Side-chain swaps in a minibinder for a Streptomyces WhiB family regulator

The binder covers a mostly helical surface on a WhiB family transcriptional regulator from Streptomyces, where arginines, a lysine and glutamates lie among leucines and alanines.

Target sequence: MGTTVQHDQRIPFPAPASPTACRRSPRTFDVARGEATDPAAADRIRTAKAACRHCPIAEGCLRWALANPDETPTGVWAATTAGERTLLRSRLARRLGPDWIDALALPAN

Starting minibinder, 89 residues: NLLSEEEFEAAKKSLSKYFKNEEDLEDFILFAAQDYKSGETPKDIAEAASLVGKYFFEQPYSDEAELEMAKEFVRVLKEEEEKRRKEQQ

Co-folded model of the target and the binder:
Amino acid sequence: MGTTVQHDQRIPFPAPASPTACRRSPRTFDVARGEATDPAAADRIRTAKAACRHCPIAEGCLRWALANPDETPTGVWAATTAGERTLLRSRLARRLGPDWIDALALPAN
Amino acid sequence: NLLSEEEFEAAKKSLSKYFKNEEDLEDFILFAAQDYKSGETPKDIAEAASLVGKYFFEQPYSDEAELEMAKEFVRVLKEEEEKRRKEQQ
Repeated sequence: MGTTVQHDQRIPFPAPASPTACRRSPRTFDVARGEATDPAAADRIRTAKAACRHCPIAEGCLRWALANPDETPTGVWAATTAGERTLLRSRLARRLGPDWIDALALPAN
Repeated sequence: NLLSEEEFEAAKKSLSKYFKNEEDLEDFILFAAQDYKSGETPKDIAEAASLVGKYFFEQPYSDEAELEMAKEFVRVLKEEEEKRRKEQQ
């Protein structure tokens, strides 16, 4: 099992009351890693990020996306690009230790 | 990639007074740069910082402070772009 990818089930994806913008317009949020710095994608990235900022599940979406790197290798999730999420995970691991996902799983209630 | 070394260092110098540690300062600049290059306003940059800062910053910052940080970041970046434009004349 040297290549087993571990999906973190401790942080479930939030259940919105109604379809979110990303479910309604998925191509807008489908941003490749190379596109994150491409001026041609700038308007689309801005649109996706603005939609995430108004999303009622933004915080839950961010927590899920951080905990699930293999499920979120690209795309805008909770107003973050893949590169931004990699940075956040690195900082969380430094601050909270290797079990940072357990710390993140604690509910805000 | 998103900022030149000159832009990054100028932002660090200008924003240092708002942060008590260099990690928060550098992390803010890296996240704000993505939003700035995507055409976000200072208000949008501040709102993004509030969302991710909960997990990212070692100290809480008020909404007013985050807005001032975002405004200064944009001012510095526009100033660096103007300097570069004049050097290319």

All structures and binding effects here are computed, and only experiments could confirm them.

At the start, the binder's second helix reaches target residues including K49, R53, L87 and R91, while its third helix lies against target E59, L62 and L88. Each mutant is made from, and compared with, the reference: the best design so far, initially the starting one. Swaps are always in the binder.

The first mutant combines D to L at position 27 with F to H at position 31, and predicted binding is reduced. In the reference's second helix, D27 forms a salt bridge with target R91, and F31 rests against target E84, L87 and L88. The mutant cannot be placed reliably on the target. Losing the charge pair, putting a polar ring beside leucines, or both could be responsible.

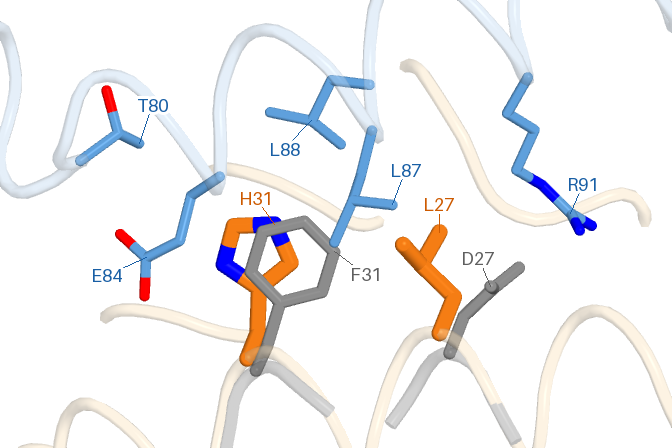
D to L at position 27 and F to H at position 31, with old side chains gray, new ones orange, and target residues including L87, L88 and R91 blue. Each close-up shows one of several predicted models, with close polar atoms joined by dashes; the discussion ignores those that don't recur across predictions.

Swapping E to F at position 58 leaves predicted binding essentially unchanged. The loop glutamate lies against target R95, whereas phenylalanine finds no lasting partner. Binder D27 and F57 pick up R95, while binder E23 and D24 lose salt bridges to target R91, so gains and losses may cancel.

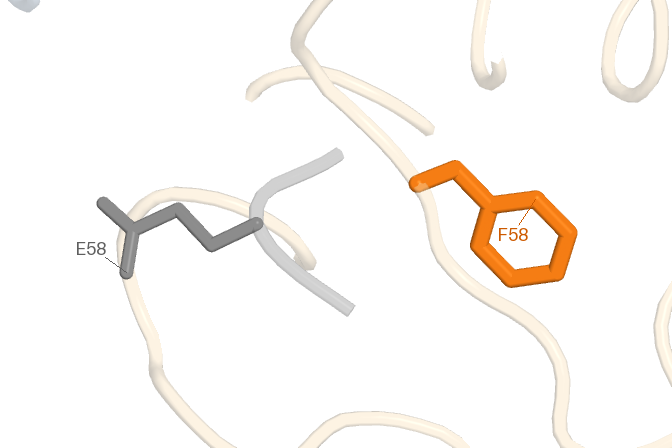
E to F at position 58, with the old binder overlaid on the new pose and no target residue near enough to draw.

Together, D to Q at position 27 and S to A at position 38 are expected to hurt. Glutamine lacks the charge that pairs binder D27 with target R91. Binder S38 has a backbone hydrogen bond with target R46, but its fate is unclear because the mutant has no dependable modelled position. Both mutants that remove D27 fare worse, which suggests the acid matters, though neither isolates it.

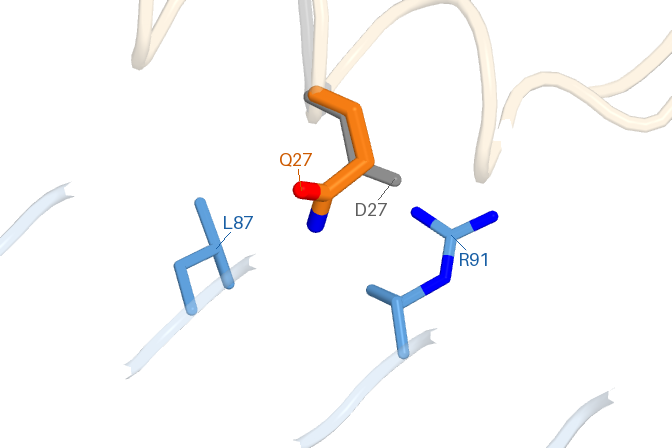
D to Q at position 27, overlaid on the reference pose beside target L87 and R91.

With L to Y at position 2, predicted binding is about the same. Either side chain in this loop touches target T37, so the larger ring finds nothing new. Two salt bridges to target R91 disappear elsewhere, with little apparent cost.

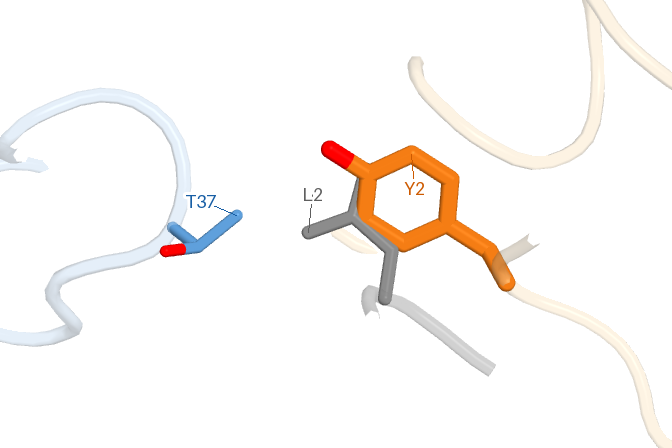
L to Y at position 2, beside target T37.

K to Y at position 54 is expected neither to help nor to hurt. This third-helix residue trades a salt bridge with target E59 for packing against it, and binder F56 gains target L66 and L92. The added nonpolar contact may offset the lost charge pair.

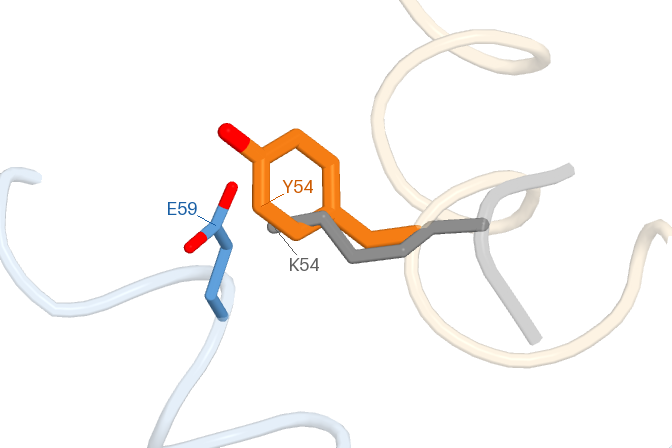
K to Y at position 54, next to target E59.

A mutant with Q to E at position 34 and E to D at position 40 also has roughly unchanged predicted binding. Binder residue 34 moves its hydrogen bond from the backbone of target A36 to target T81, but now carries a negative charge close to target E84. The shorter acid at position 40 keeps the salt bridge with target R53 and no longer leans on target R46. The starting design is still the reference.

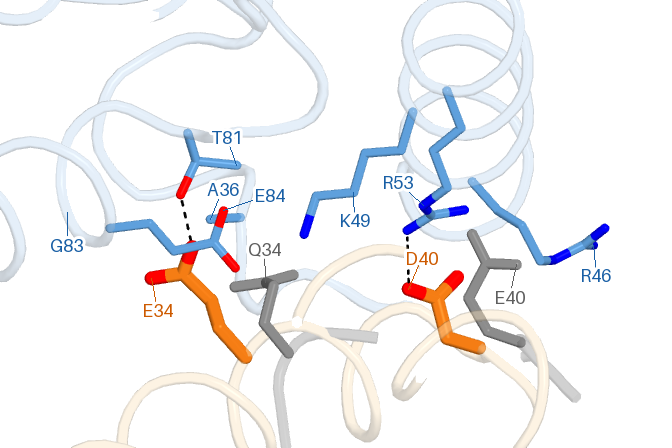
Q to E at position 34 and E to D at position 40, among target A36, R46, R53, T81 and E84.

When Q to E at position 34 comes with S to L at position 38, predicted binding is improved. Binder E34 behaves as in the previous mutant. Leucine keeps the backbone hydrogen bond with target R46 and adds packing against target A42, I45 and K49, covering nonpolar surface that serine is too small and polar to use. That makes leucine the likelier contributor, although it is not tested alone. Both swaps enter the new reference.

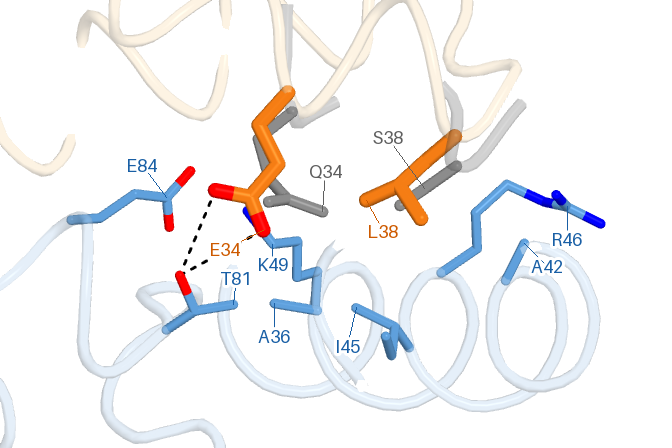
Q to E at position 34 and S to L at position 38, with target A42, I45, K49, T81 and E84.

The pairing of E to F at position 40 and F to L at position 56 is expected to help. In the binder's loop, F40 gives up a salt bridge with target R53 and lies against target R46, K49 and A50. Arginine and lysine have long hydrocarbon stems, so a ring can suit them too. At position 56, leucine keeps target L88 but lets go of target L87 and R91. Elsewhere, binder E23 and E34 gain salt bridges with target R94 and K49, respectively. The credit cannot be divided, and both swaps are carried forward.

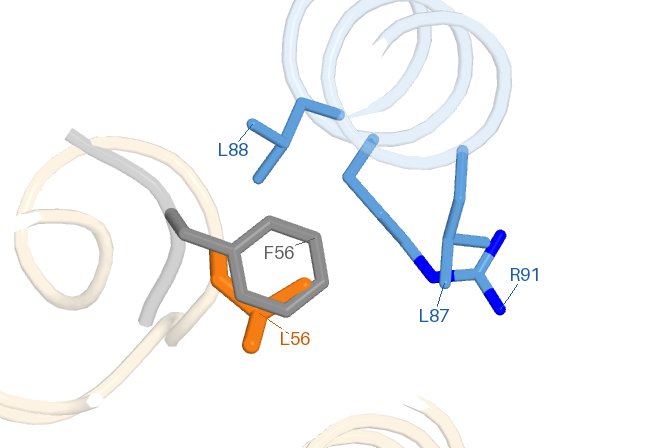
F to L at position 56, beside target L87, L88 and R91.

Predicted binding is reduced by Y to M at position 55. From the third helix, tyrosine spans target L62, R63, L66, L92 and L104 and has a backbone hydrogen bond with target R95. Methionine reaches only target E59, L62 and R63. A slim, flexible chain probably covers this leucine-rich patch less well than a broad ring.

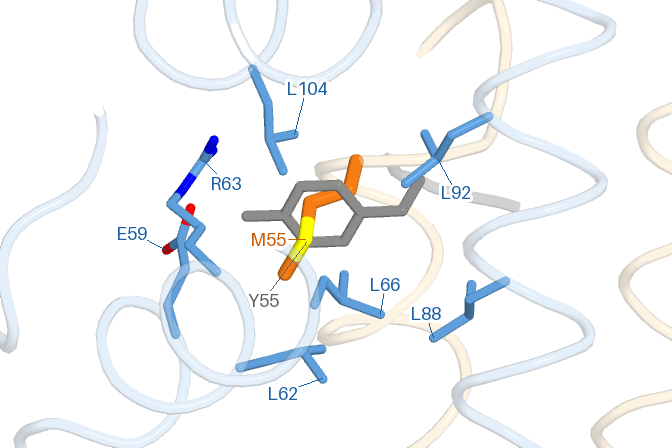
Y to M at position 55, with target E59, L62, R63, L66, L92 and L104.

Combining F to Y at position 40 with Y to F at position 55 is expected to hurt. Binder Y40 adds a hydrogen bond to the backbone of target R46 but loses target A50. Binder F55 keeps most of tyrosine's neighbors, gaining target E59 and losing target L92. Either hydroxyl change could be at fault, and an added hydrogen bond evidently does not guarantee a better prediction.

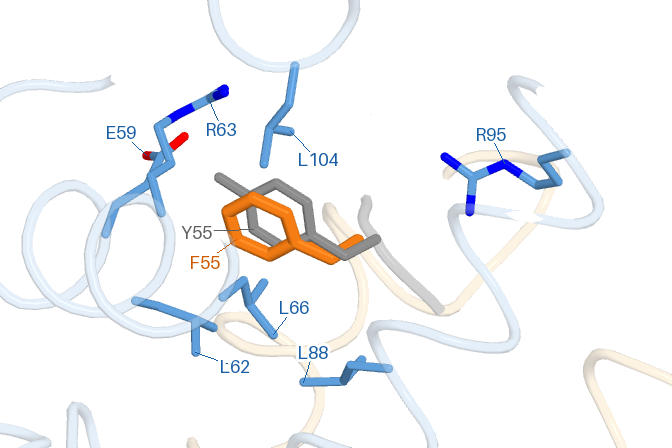
Y to F at position 55, among target E59, L62, R63, L66, R95 and L104.

L to F at position 38 reduces predicted binding. The ring retains target A42 and I45 and the backbone bond with target R46, but loses target K49. Since leucine also features in a gain over serine, this site seems to favor a particular nonpolar shape over sheer bulk.

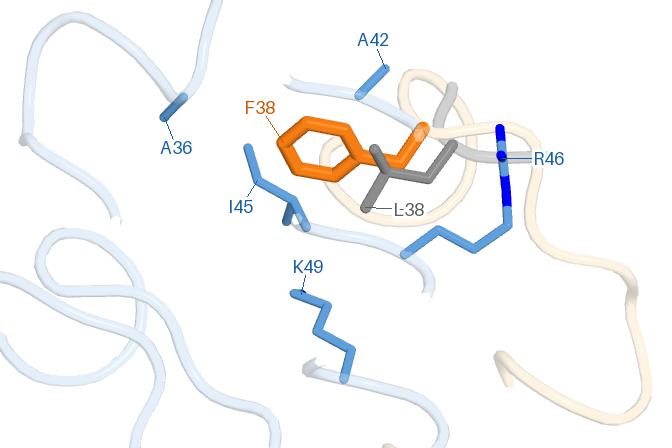
L to F at position 38, near target A42, I45, R46 and K49.

L to W at position 56 is expected to hurt a great deal. Tryptophan still touches target L88 and gains a backbone hydrogen bond with target R95, while neighboring binder Y55 loses its own bond to R95 and its contact with target L66. The bulky indole may be disturbing the tyrosine, a reminder to inspect the residues around a swap.

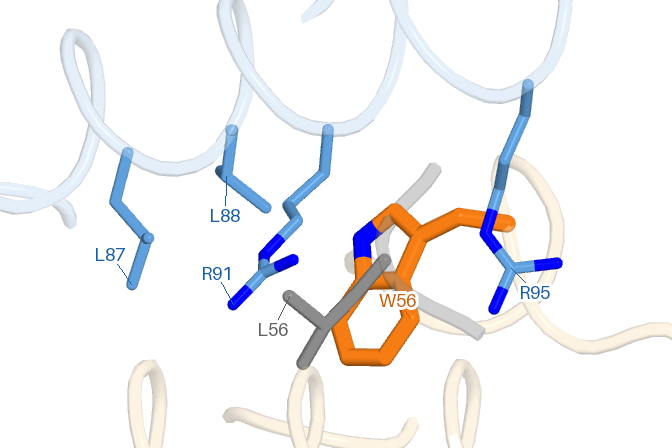
L to W at position 56, with target L87, L88, R91 and R95.

For E to Q at position 23 with D to K at position 35, predicted binding is sharply reduced. In the reference, binder E23 pairs with target R94, and binder D35 with target K49 and R53. No trustworthy arrangement emerges for the mutant. Placing lysine opposite two positive residues is a plausible cause, even with target E84 nearby, but neutralizing position 23 may contribute.

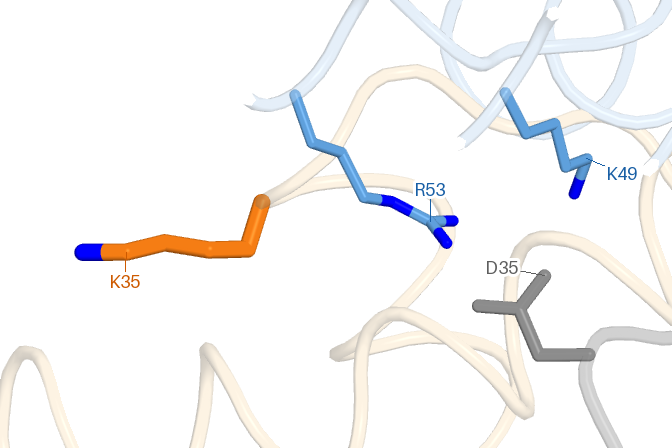
D to K at position 35, overlaid on the reference pose near target K49 and R53.

F to V at position 31 and E to L at position 34 together greatly reduce predicted binding. Valine is probably too short to replace a ring that covers target E84, L87 and L88. Leucine cannot make glutamate's salt bridge to target K49 or its hydrogen bond to target T81. These are inferences from the reference, since the mutant's placement is uncertain.

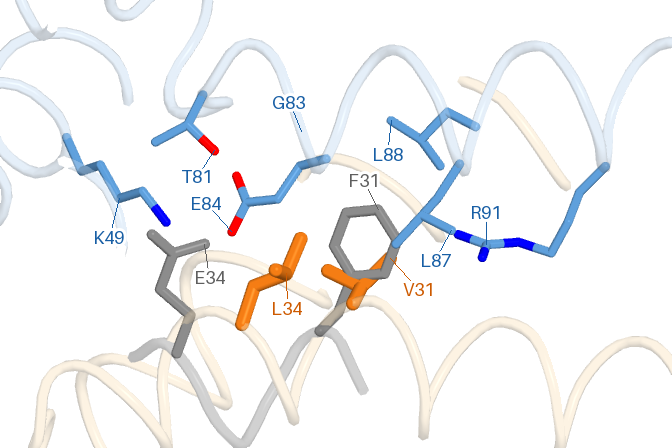
F to V at position 31 and E to L at position 34, with target K49, T81, E84, L87 and L88.

With L to F at position 51, predicted binding is improved. Leucine in the third helix touches target A58 and E59, whereas phenylalanine keeps A58 and extends to target R53, A78 and A79. The small alanines plausibly leave room for a flat ring. This appears to outweigh the loss of salt bridges from binder E34 to target K49 and from binder D35 to target R53. The mutant becomes the reference.

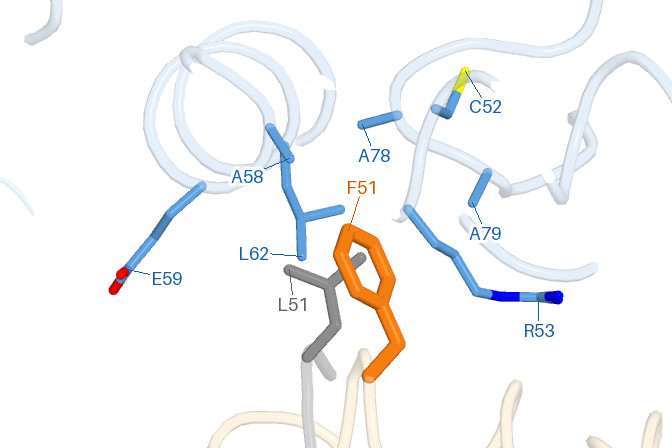
L to F at position 51, among target R53, A58, E59, A78 and A79.

Changing L to E at position 56 is expected to hurt severely. Leucine sits against target L88 and has a backbone hydrogen bond with target R91. Glutamate holds no consistent contact, and the binder shifts on the target. A charge is probably costly beside this nonpolar surface. Taken with the phenylalanine and tryptophan variants, this points to a hydrophobic side chain of moderate size.

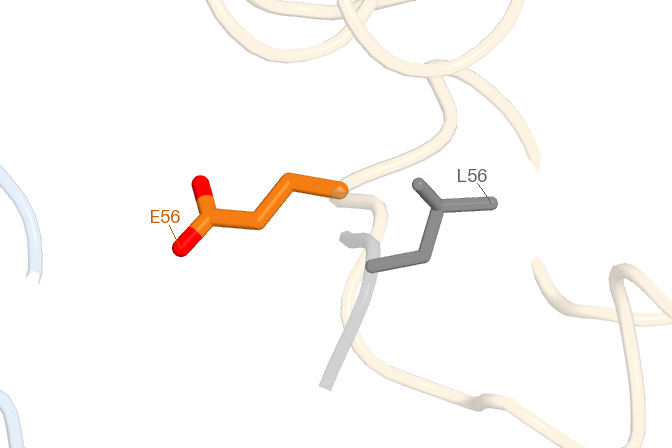
L to E at position 56, with the old binder overlaid on the new pose and no target residue within drawing distance.

A to F at position 32 plus D to E at position 44 gives reduced predicted binding. Neither residue at position 32 engages the target steadily, and either acid at position 44 pairs with target R46. Packing is both gained and lost elsewhere, so the contacts do not clearly explain this result. Neither swap is kept.

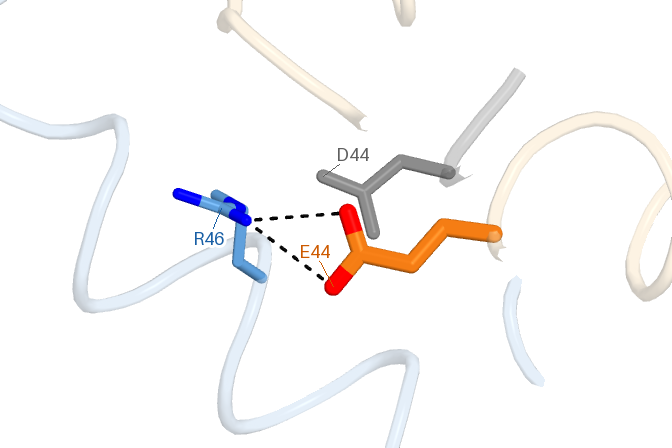
D to E at position 44, beside target R46.

The best design overall carries Q to E at position 34, S to L at position 38, E to F at position 40, L to F at position 51 and F to L at position 56. Its predicted binding is greatly improved over the start, and its interface is modelled with confidence.

Final sequence: NLLSEEEFEAAKKSLSKYFKNEEDLEDFILFAAEDYKLGFTPKDIAEAASFVGKYLFEQPYSDEAELEMAKEFVRVLKEEEEKRRKEQQ

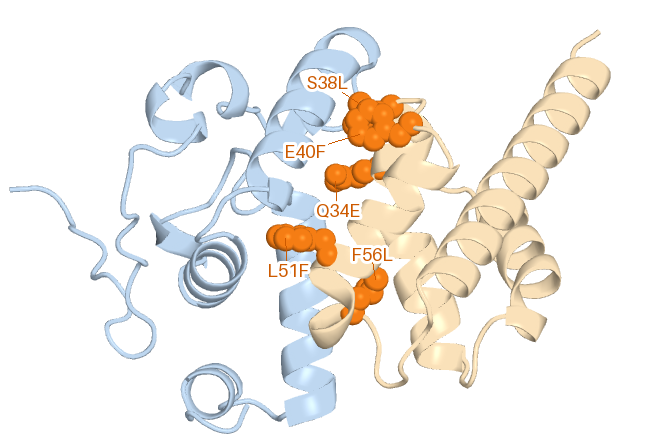
The whole final complex, with the target pale blue, the binder pale orange and side chains that differ from the start as orange spheres.

The predictions favor a binder with well-fitted nonpolar side chains: leucine at position 38 and phenylalanine at 40 over target A42 and I45, phenylalanine at 51 against target A58, A78 and A79, tyrosine at 55 across target L62, L66, L92 and L104, and leucine at 56 on target L88. On the evidence of paired swaps, they also favor keeping phenylalanine at 31 and acids along the second helix, with positions 23 and 27 facing target R91 and R94, position 35 facing target K49, and position 34 hydrogen bonding to target T81. Aromatic rings at positions 2, 54 and 58 bring no expected benefit. The choices to avoid, by these predictions, are phenylalanine at 38, methionine at 55, probably a positive charge at 35, and especially tryptophan or glutamate at 56.